Side-chain substitutions in a minibinder against a bacterial HEAT repeat domain-containing protein

Target sequence: MRIWQCLFKGLDWDSRIEAHQLKIVQRTKKDIRLFQLWKKSPYIEVRIAAIYKLKNQEMLSRIAQTEHVDELRYEAVRKLTDKTLLAKIAIEDESDYIRHVAHRKYACRKGVNLWDASEMDADAEKVLSAIIERNAHLHFLATGQRADEEWW

Starting binder sequence: MDAFLQFAELVADDPEDRKETVELLREMLAEATDPKVRAALKELIEVYANPDLSVEEMQRRIFEYYDRHLAQ

Predicted structure:
């Protein structure tokens, strides 16, 4: 069943299809299309970009509860607004990092007292910086536009 | 399972996505020199350019063409 892929190997099929799917993410305004791209695309960058652009909370909740790849699951969790689900993730998620992010979102509404930083101060700063860089990259992949000076 | 069949599912329902897929396939056809590759690309173009095909019909035609290449 892989003969189609082998037949086109000299034409950079995978690279062209990945780029095409990223253009679909960039063009579409329909959350159902983004959800299908997350679910069915074999390309990790397409899947992450689709989640990054998703707004529908029910779809994000499903991704946060079923996605096994930490990187993709994180993108869904950081966009969740359901406090009950965030509290559950803050306790149960297998990733220390995702538990921490869910806990901050559960507890914090609008920059509530940042001086009460968690016991992960130094590591949290490095992880936050990496997230900001990655969000800028994903924003560019998903929209074709560079992210400006927005809080993360 | 097969990225080819999943790709048809992703693009079948949006006319603009189909158009861009056809454009991509035509670019690949213009670069291809192997007659076997060219014939396969022409079949794919015919499938994606036909707005009347359902996803299932697209996948069936893609698979049936693949089966013919198993004769070797």
């Amino acid at each position: 069943m892989r003969i189609w892929q082998c037949l086109f190997k000299g034409l950079d099929w995978d690279s062209r299809i990945e780029a095409h799917q990223l253009k679909i993410v960039q063009r579409t305004k329909k959350d159902i299309r983004l959800f299908q791209l997350w679910k069915k695309s074999p390309y990790i960058e397409v899947r992450i970009a689709a989640i990054y652009k998703l707004k529908n909370q029910e779809m994000l909740s499903r991704i946060a509860q079923t996605e096994h790849v930490d990187e993709l699951r994180y993108e869904a969790v950081r966009k969740l607004t359901d406090k009950t689900l965030l509290a559950k993730i803050a306790i149960e998620d297998e990733s220390d990092y995702i538990r921490h992010v869910a806990h901050r979102k559960y507890a914090c509404r609008k920059g509530v007292n940042l001086w009460d930083a968690s016991e992960m101060d130094a590591d949290a700063e490095k992880v936050l910086s990496a997230i900001i860089e990655r969000n800028a990259h994903l924003h560019f992949l998903a929209t074709g536009q560079r992210a400006d000076e927005e809080w993360w | 399972m097969d990225a080819f069949l999943q790709f048809a599912e992703l693009v079948a329902d949006d006319p603009e996505d189909r158009k861009e897929t056809v454009e991509l396939l035509r670019e690949m056809l213009a670069e291809a020199t192997d007659p076997k590759v060219r014939a396969a690309l022409k079949e794919l173009i015919e499938v994606y350019a036909n707005p009347d095909l359902s996803v299932e019909e697209m996948q069936r035609r893609i698979f049936e063409y693949y089966d013919r290449h198993l004769a070797q």

Every structure and binding effect described here was computed, and none was measured.

1. The first candidate combined Glu9Lys and Ala32Phe. Binder Glu9 had formed a salt bridge with target Lys40, while Ala32 grazed target Leu11. Predicted binding was about unchanged, so the starting sequence remained the working design. In a shifted pose, Phe32 lay against target Phe8, Leu11 and Trp13, perhaps offsetting the lost bridge.

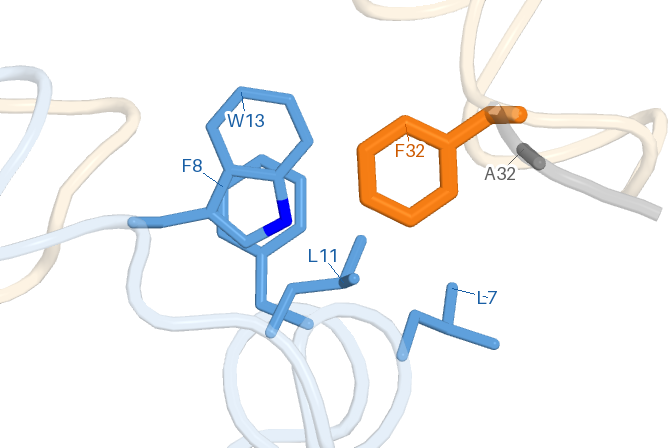
Ala32Phe is shown near target Phe8, Leu11 and Trp13, with the old side chain gray, the new one orange and target residues blue. These views use one predicted model apiece and draw its polar contacts as dashes; some don't hold up in repeat predictions, and the text doesn't count them.

2. Phe4Ile and Ala32Leu came next, replacing a first-helix ring nestled against target Trp4, Phe8 and Trp13 and the loop alanine near target Leu11. The calculation disfavored the pair. It yielded no reliable pose, and neither substitution could be blamed individually.

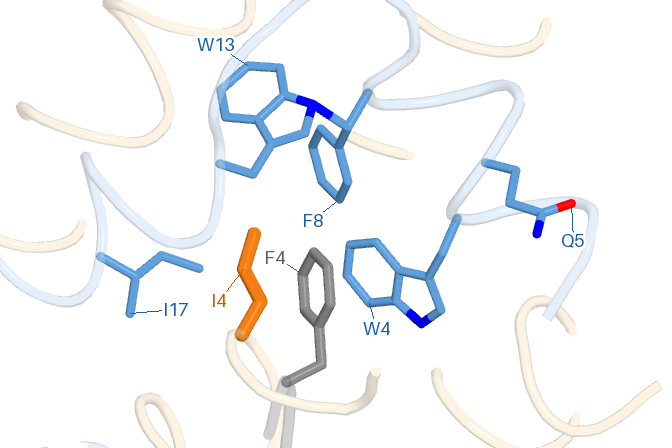
Phe4Ile is shown with target Trp4, Phe8 and Trp13.

3. Ala12Phe altered a loop residue with no lasting target contact. This candidate was predicted to bind far more tightly and became the working design. Phe12 met target Ile24, Arg33, Gln36 and Leu37, probably burying previously unused surface. The pose shifted, letting binder Gln6 hydrogen-bond to target Gln21 and Tyr43, although those bonds had also appeared in candidate 1 without a net gain.

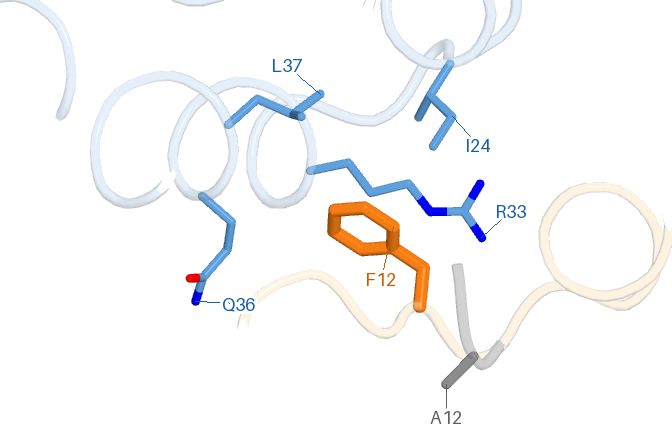
Ala12Phe is shown among target Ile24, Arg33, Gln36 and Leu37, with the old binder superimposed on the new pose.

4. Gln6Arg replaced that first-helix glutamine, which also rested against target Pro42 and Tyr43. The result was expected to be a much weaker binder. Arg6 formed a salt bridge with target Asp14, but glutamine's hydrogen bonds vanished, as did the bridge from binder Glu9 to target Lys40. The compact amide apparently suited this site better.

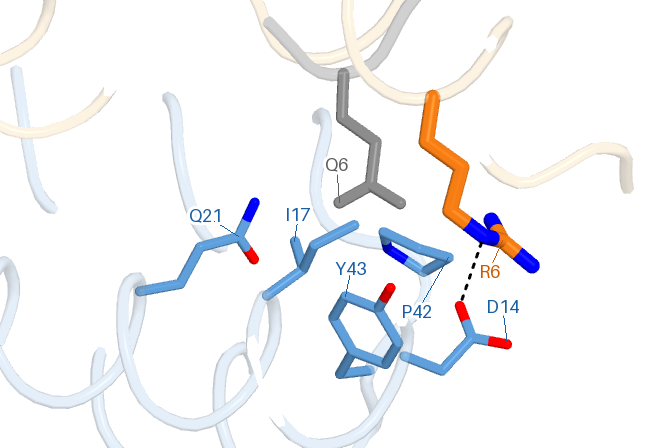
Gln6Arg is shown with target Asp14, Gln21, Pro42 and Tyr43.

5. In the second helix, Met28Leu changed a residue touching target Phe8 and Trp13. The calculation showed no real preference, and methionine stayed. Leu28 retained only the Trp13 contact, suggesting that reaching Phe8 from here mattered little.

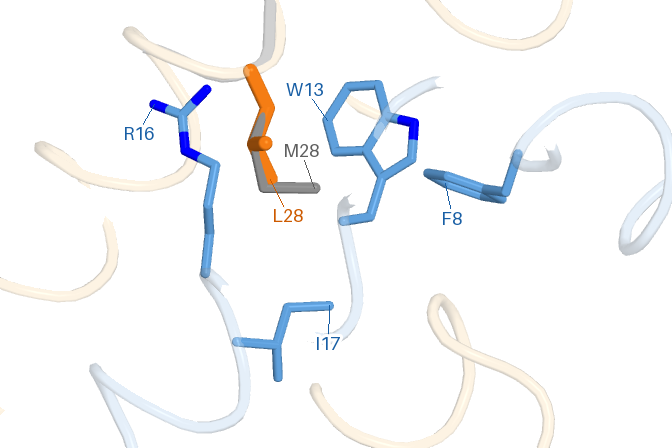
Met28Leu is shown beside target Phe8 and Trp13.

6. Phe4Tyr added a hydroxyl to a binder ring that now touched only target Trp4. Predicted binding held steady, and the substitution was not adopted. Tyr4 kept that contact, so either ring seemed adequate.

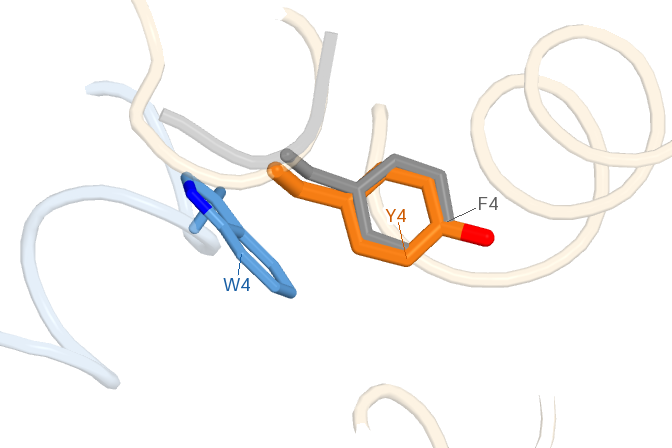
Phe4Tyr is shown beside target Trp4.

7. Leu10Trp enlarged a first-helix residue lying against target Leu37 and Lys40. The calculation strongly disfavored it. Trp10 reached target Gln21, Lys40, Ser41 and Pro42, while binder Gln6 lost its hydrogen bond to Gln21 and binder Glu9 its bridge to Lys40. The bulky indole probably crowded these polar neighbors.

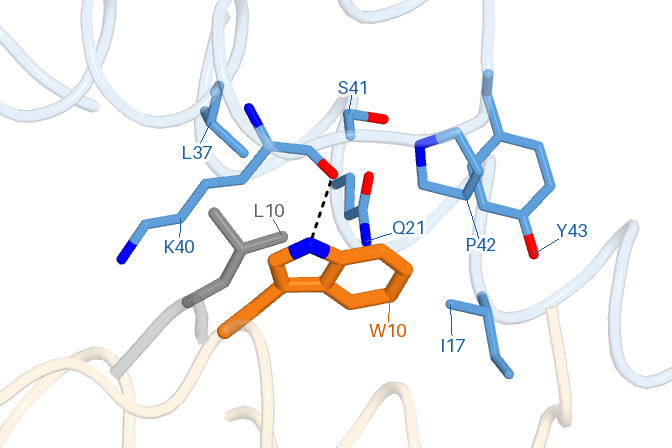
Leu10Trp is shown amid target Gln21, Leu37, Lys40 and Pro42.

8. Asp2Asn removed a charge near the binder's amino terminus, beside target Trp4. This candidate was expected to bind about equally well and was set aside. Asn2 also touched Trp4, implying that the charge contributed little.

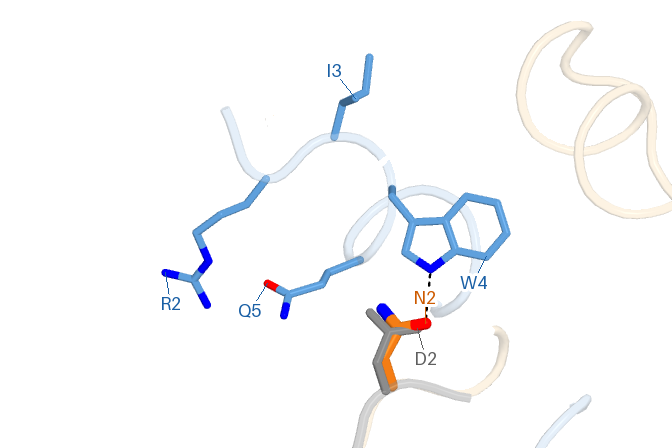
Asp2Asn is shown with target Arg2, Ile3 and Trp4.

9. Gln6Phe revisited the binder's hydrogen-bonding partner for target Gln21 and Tyr43. The candidate was predicted to bind far more weakly. Phe6 touched only target Pro42, and its ring could not replace the amide's bonds. As with arginine, losing them was the likely cost.

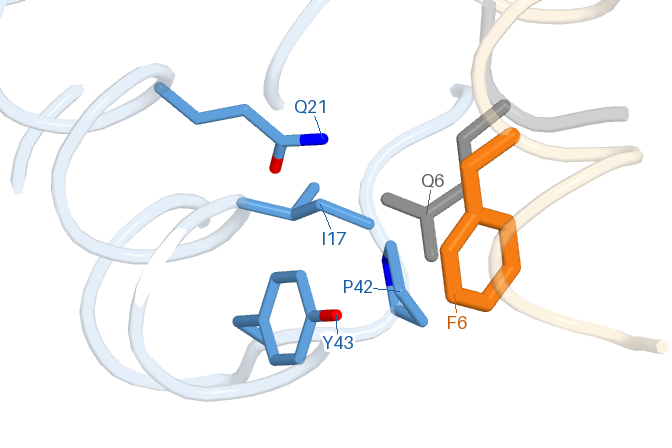
Gln6Phe is shown near target Gln21, Pro42 and Tyr43.

10. Met1Glu and Asp2Val changed the binder's opening residues, which had contacted target Lys40 and Trp4, respectively. A weaker binder was expected. Glu1 merely brushed target Gln5 rather than pairing with Lys40, and Val2 moved to target Arg2. Either lost contact could have contributed.

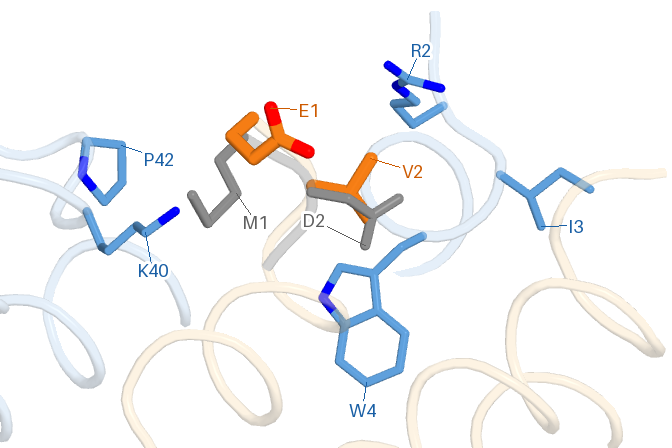
Met1Glu and Asp2Val are shown with target Arg2, Trp4 and Lys40.

11. Met1Leu changed only the terminal methionine that lay against target Lys40. It was heavily disfavored by the calculation. Leu1 scarcely reached target Leu7, and binder Gln6 lost its hydrogen bonds to target Gln21 and Tyr43. Methionine may have helped seat the first helix, though the contacts did not reveal how.

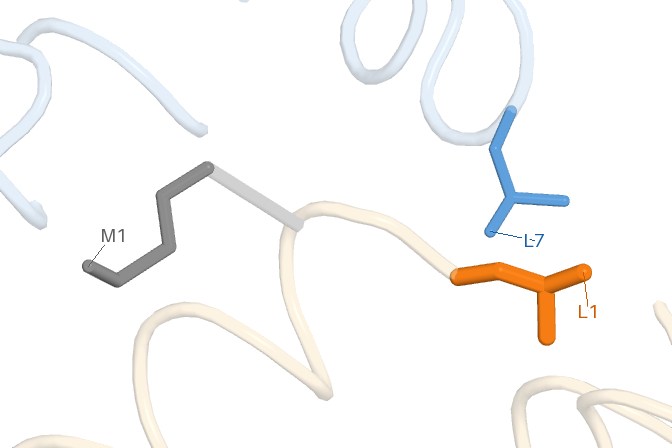
Met1Leu is shown near target Leu7, with the old binder superimposed on the new pose.

12. At the binder's other end, Ala71Ile replaced a residue without a persistent target partner. The prediction hardly moved, and alanine was retained. Ile71 found no stable partner either, presumably lying too far from the interface.

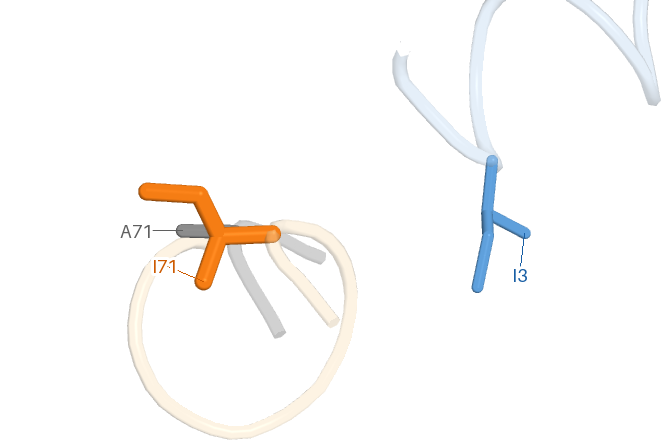
Ala71Ile is shown with target Ile3.

13. This candidate paired Met1Leu with Ala3Glu, where the original residues touched target Lys40 and Trp4, respectively. Much weaker binding was predicted. Glu3 formed a salt bridge with target Arg2, but Leu1 had no consistent contact and binder Leu10 left target Lys40. The new bridge apparently could not rescue Met1Leu.

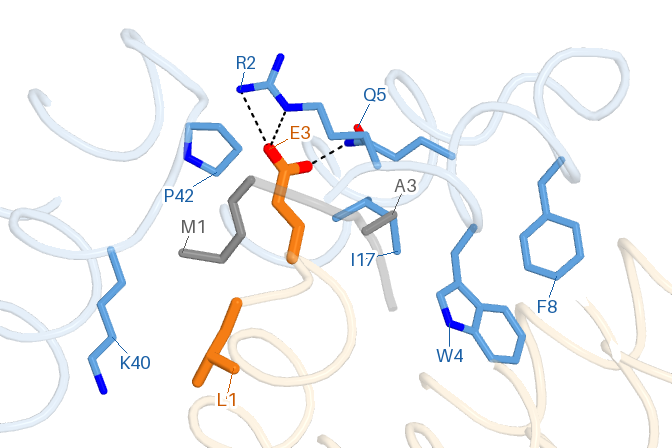
Met1Leu and Ala3Glu are shown with target Arg2, Trp4 and Lys40.

14. Leu41Arg introduced a charge in the third helix, where leucine contacted target Trp4 and Trp13. This was expected to be a far weaker binder. No dependable pose emerged, so the reason remained uncertain, but burying a charge in this hydrophobic patch would plausibly be costly.

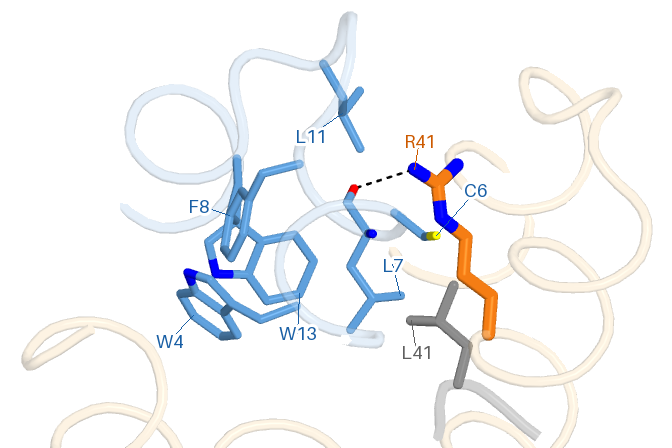
Leu41Arg is shown among target Trp4, Phe8 and Trp13.

15. Glu20Met accompanied Met28Leu in the second helix. Binder Glu20 had formed a salt bridge with target Arg27, and Met28 touched target Phe8 and Trp13. The calculation favored the pair, and both entered the working design. Met20 lay along target His20, Lys23 and Arg27, while Leu28 kept Trp13. Since Met28Leu alone had been neutral, the gain probably came from Met20 covering the nonpolar stems of those basic side chains.

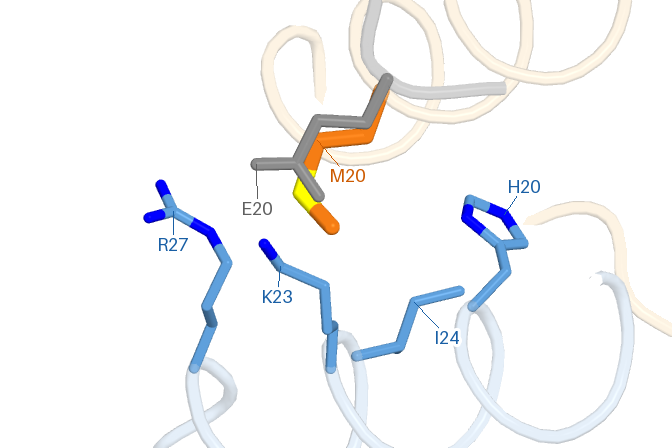
Glu20Met is shown with target His20, Lys23, Ile24 and Arg27.

16. Leu24Phe changed a second-helix residue resting on target Ile17 and His20. This candidate was predicted to bind more tightly and was carried forward. Phe24 kept those partners and added target Arg16, its broad ring probably filling the site better. Binder Glu9 and Leu10 gained backbone hydrogen bonds to target Gln36 and Arg33, respectively, although binder Phe12 slipped away from target Ile24 and Gln36.

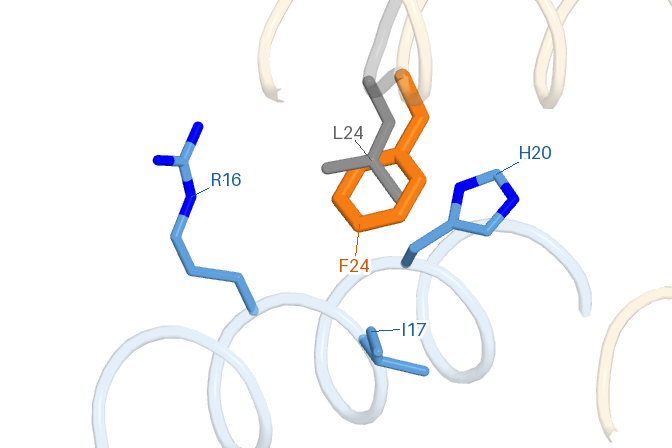
Leu24Phe is shown against target Arg16, Ile17 and His20.

The best design overall carried Ala12Phe, Glu20Met, Leu24Phe and Met28Leu. It had a confidently modelled interface and was predicted to bind far more tightly than the starting binder.

Final binder sequence: MDAFLQFAELVFDDPEDRKMTVEFLRELLAEATDPKVRAALKELIEVYANPDLSVEEMQRRIFEYYDRHLAQ

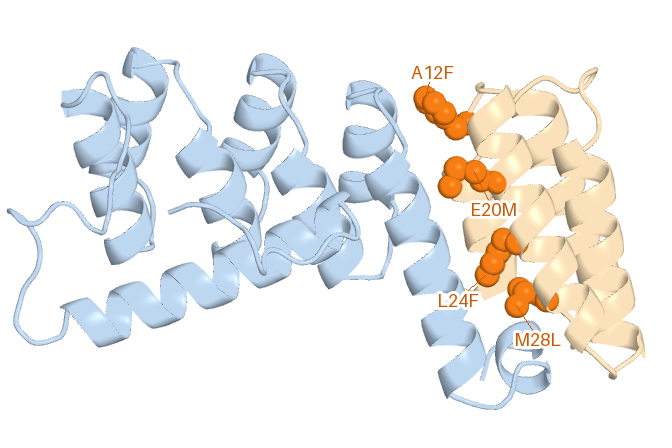
The whole final complex is shown with the target pale blue, the binder pale orange and the substituted side chains as orange spheres.

For this target, the predictions favored broader nonpolar coverage that preserved well-placed polar contacts. They preferred phenylalanine at binder position 12, finally against target Lys30, Ile32 and Arg33; methionine at 20, along target Lys23, Ile24 and Arg27; and phenylalanine at 24, against target Arg16, Ile17 and His20. They also favored keeping binder Gln6 for its hydrogen bonds to target Gln21 and Tyr43, the modestly sized Leu10 beside target Leu37 and Lys40, and the hydrophobic Leu41 at the target's aromatic patch. Binder position 4 tolerated phenylalanine or tyrosine, and position 28 methionine or leucine.

The calculation argued against tryptophan at binder position 10, arginine at 41, arginine or phenylalanine at 6, and replacing Met1, even though its role was unclear. A new salt bridge was not enough to improve predicted binding when established contacts were lost with it.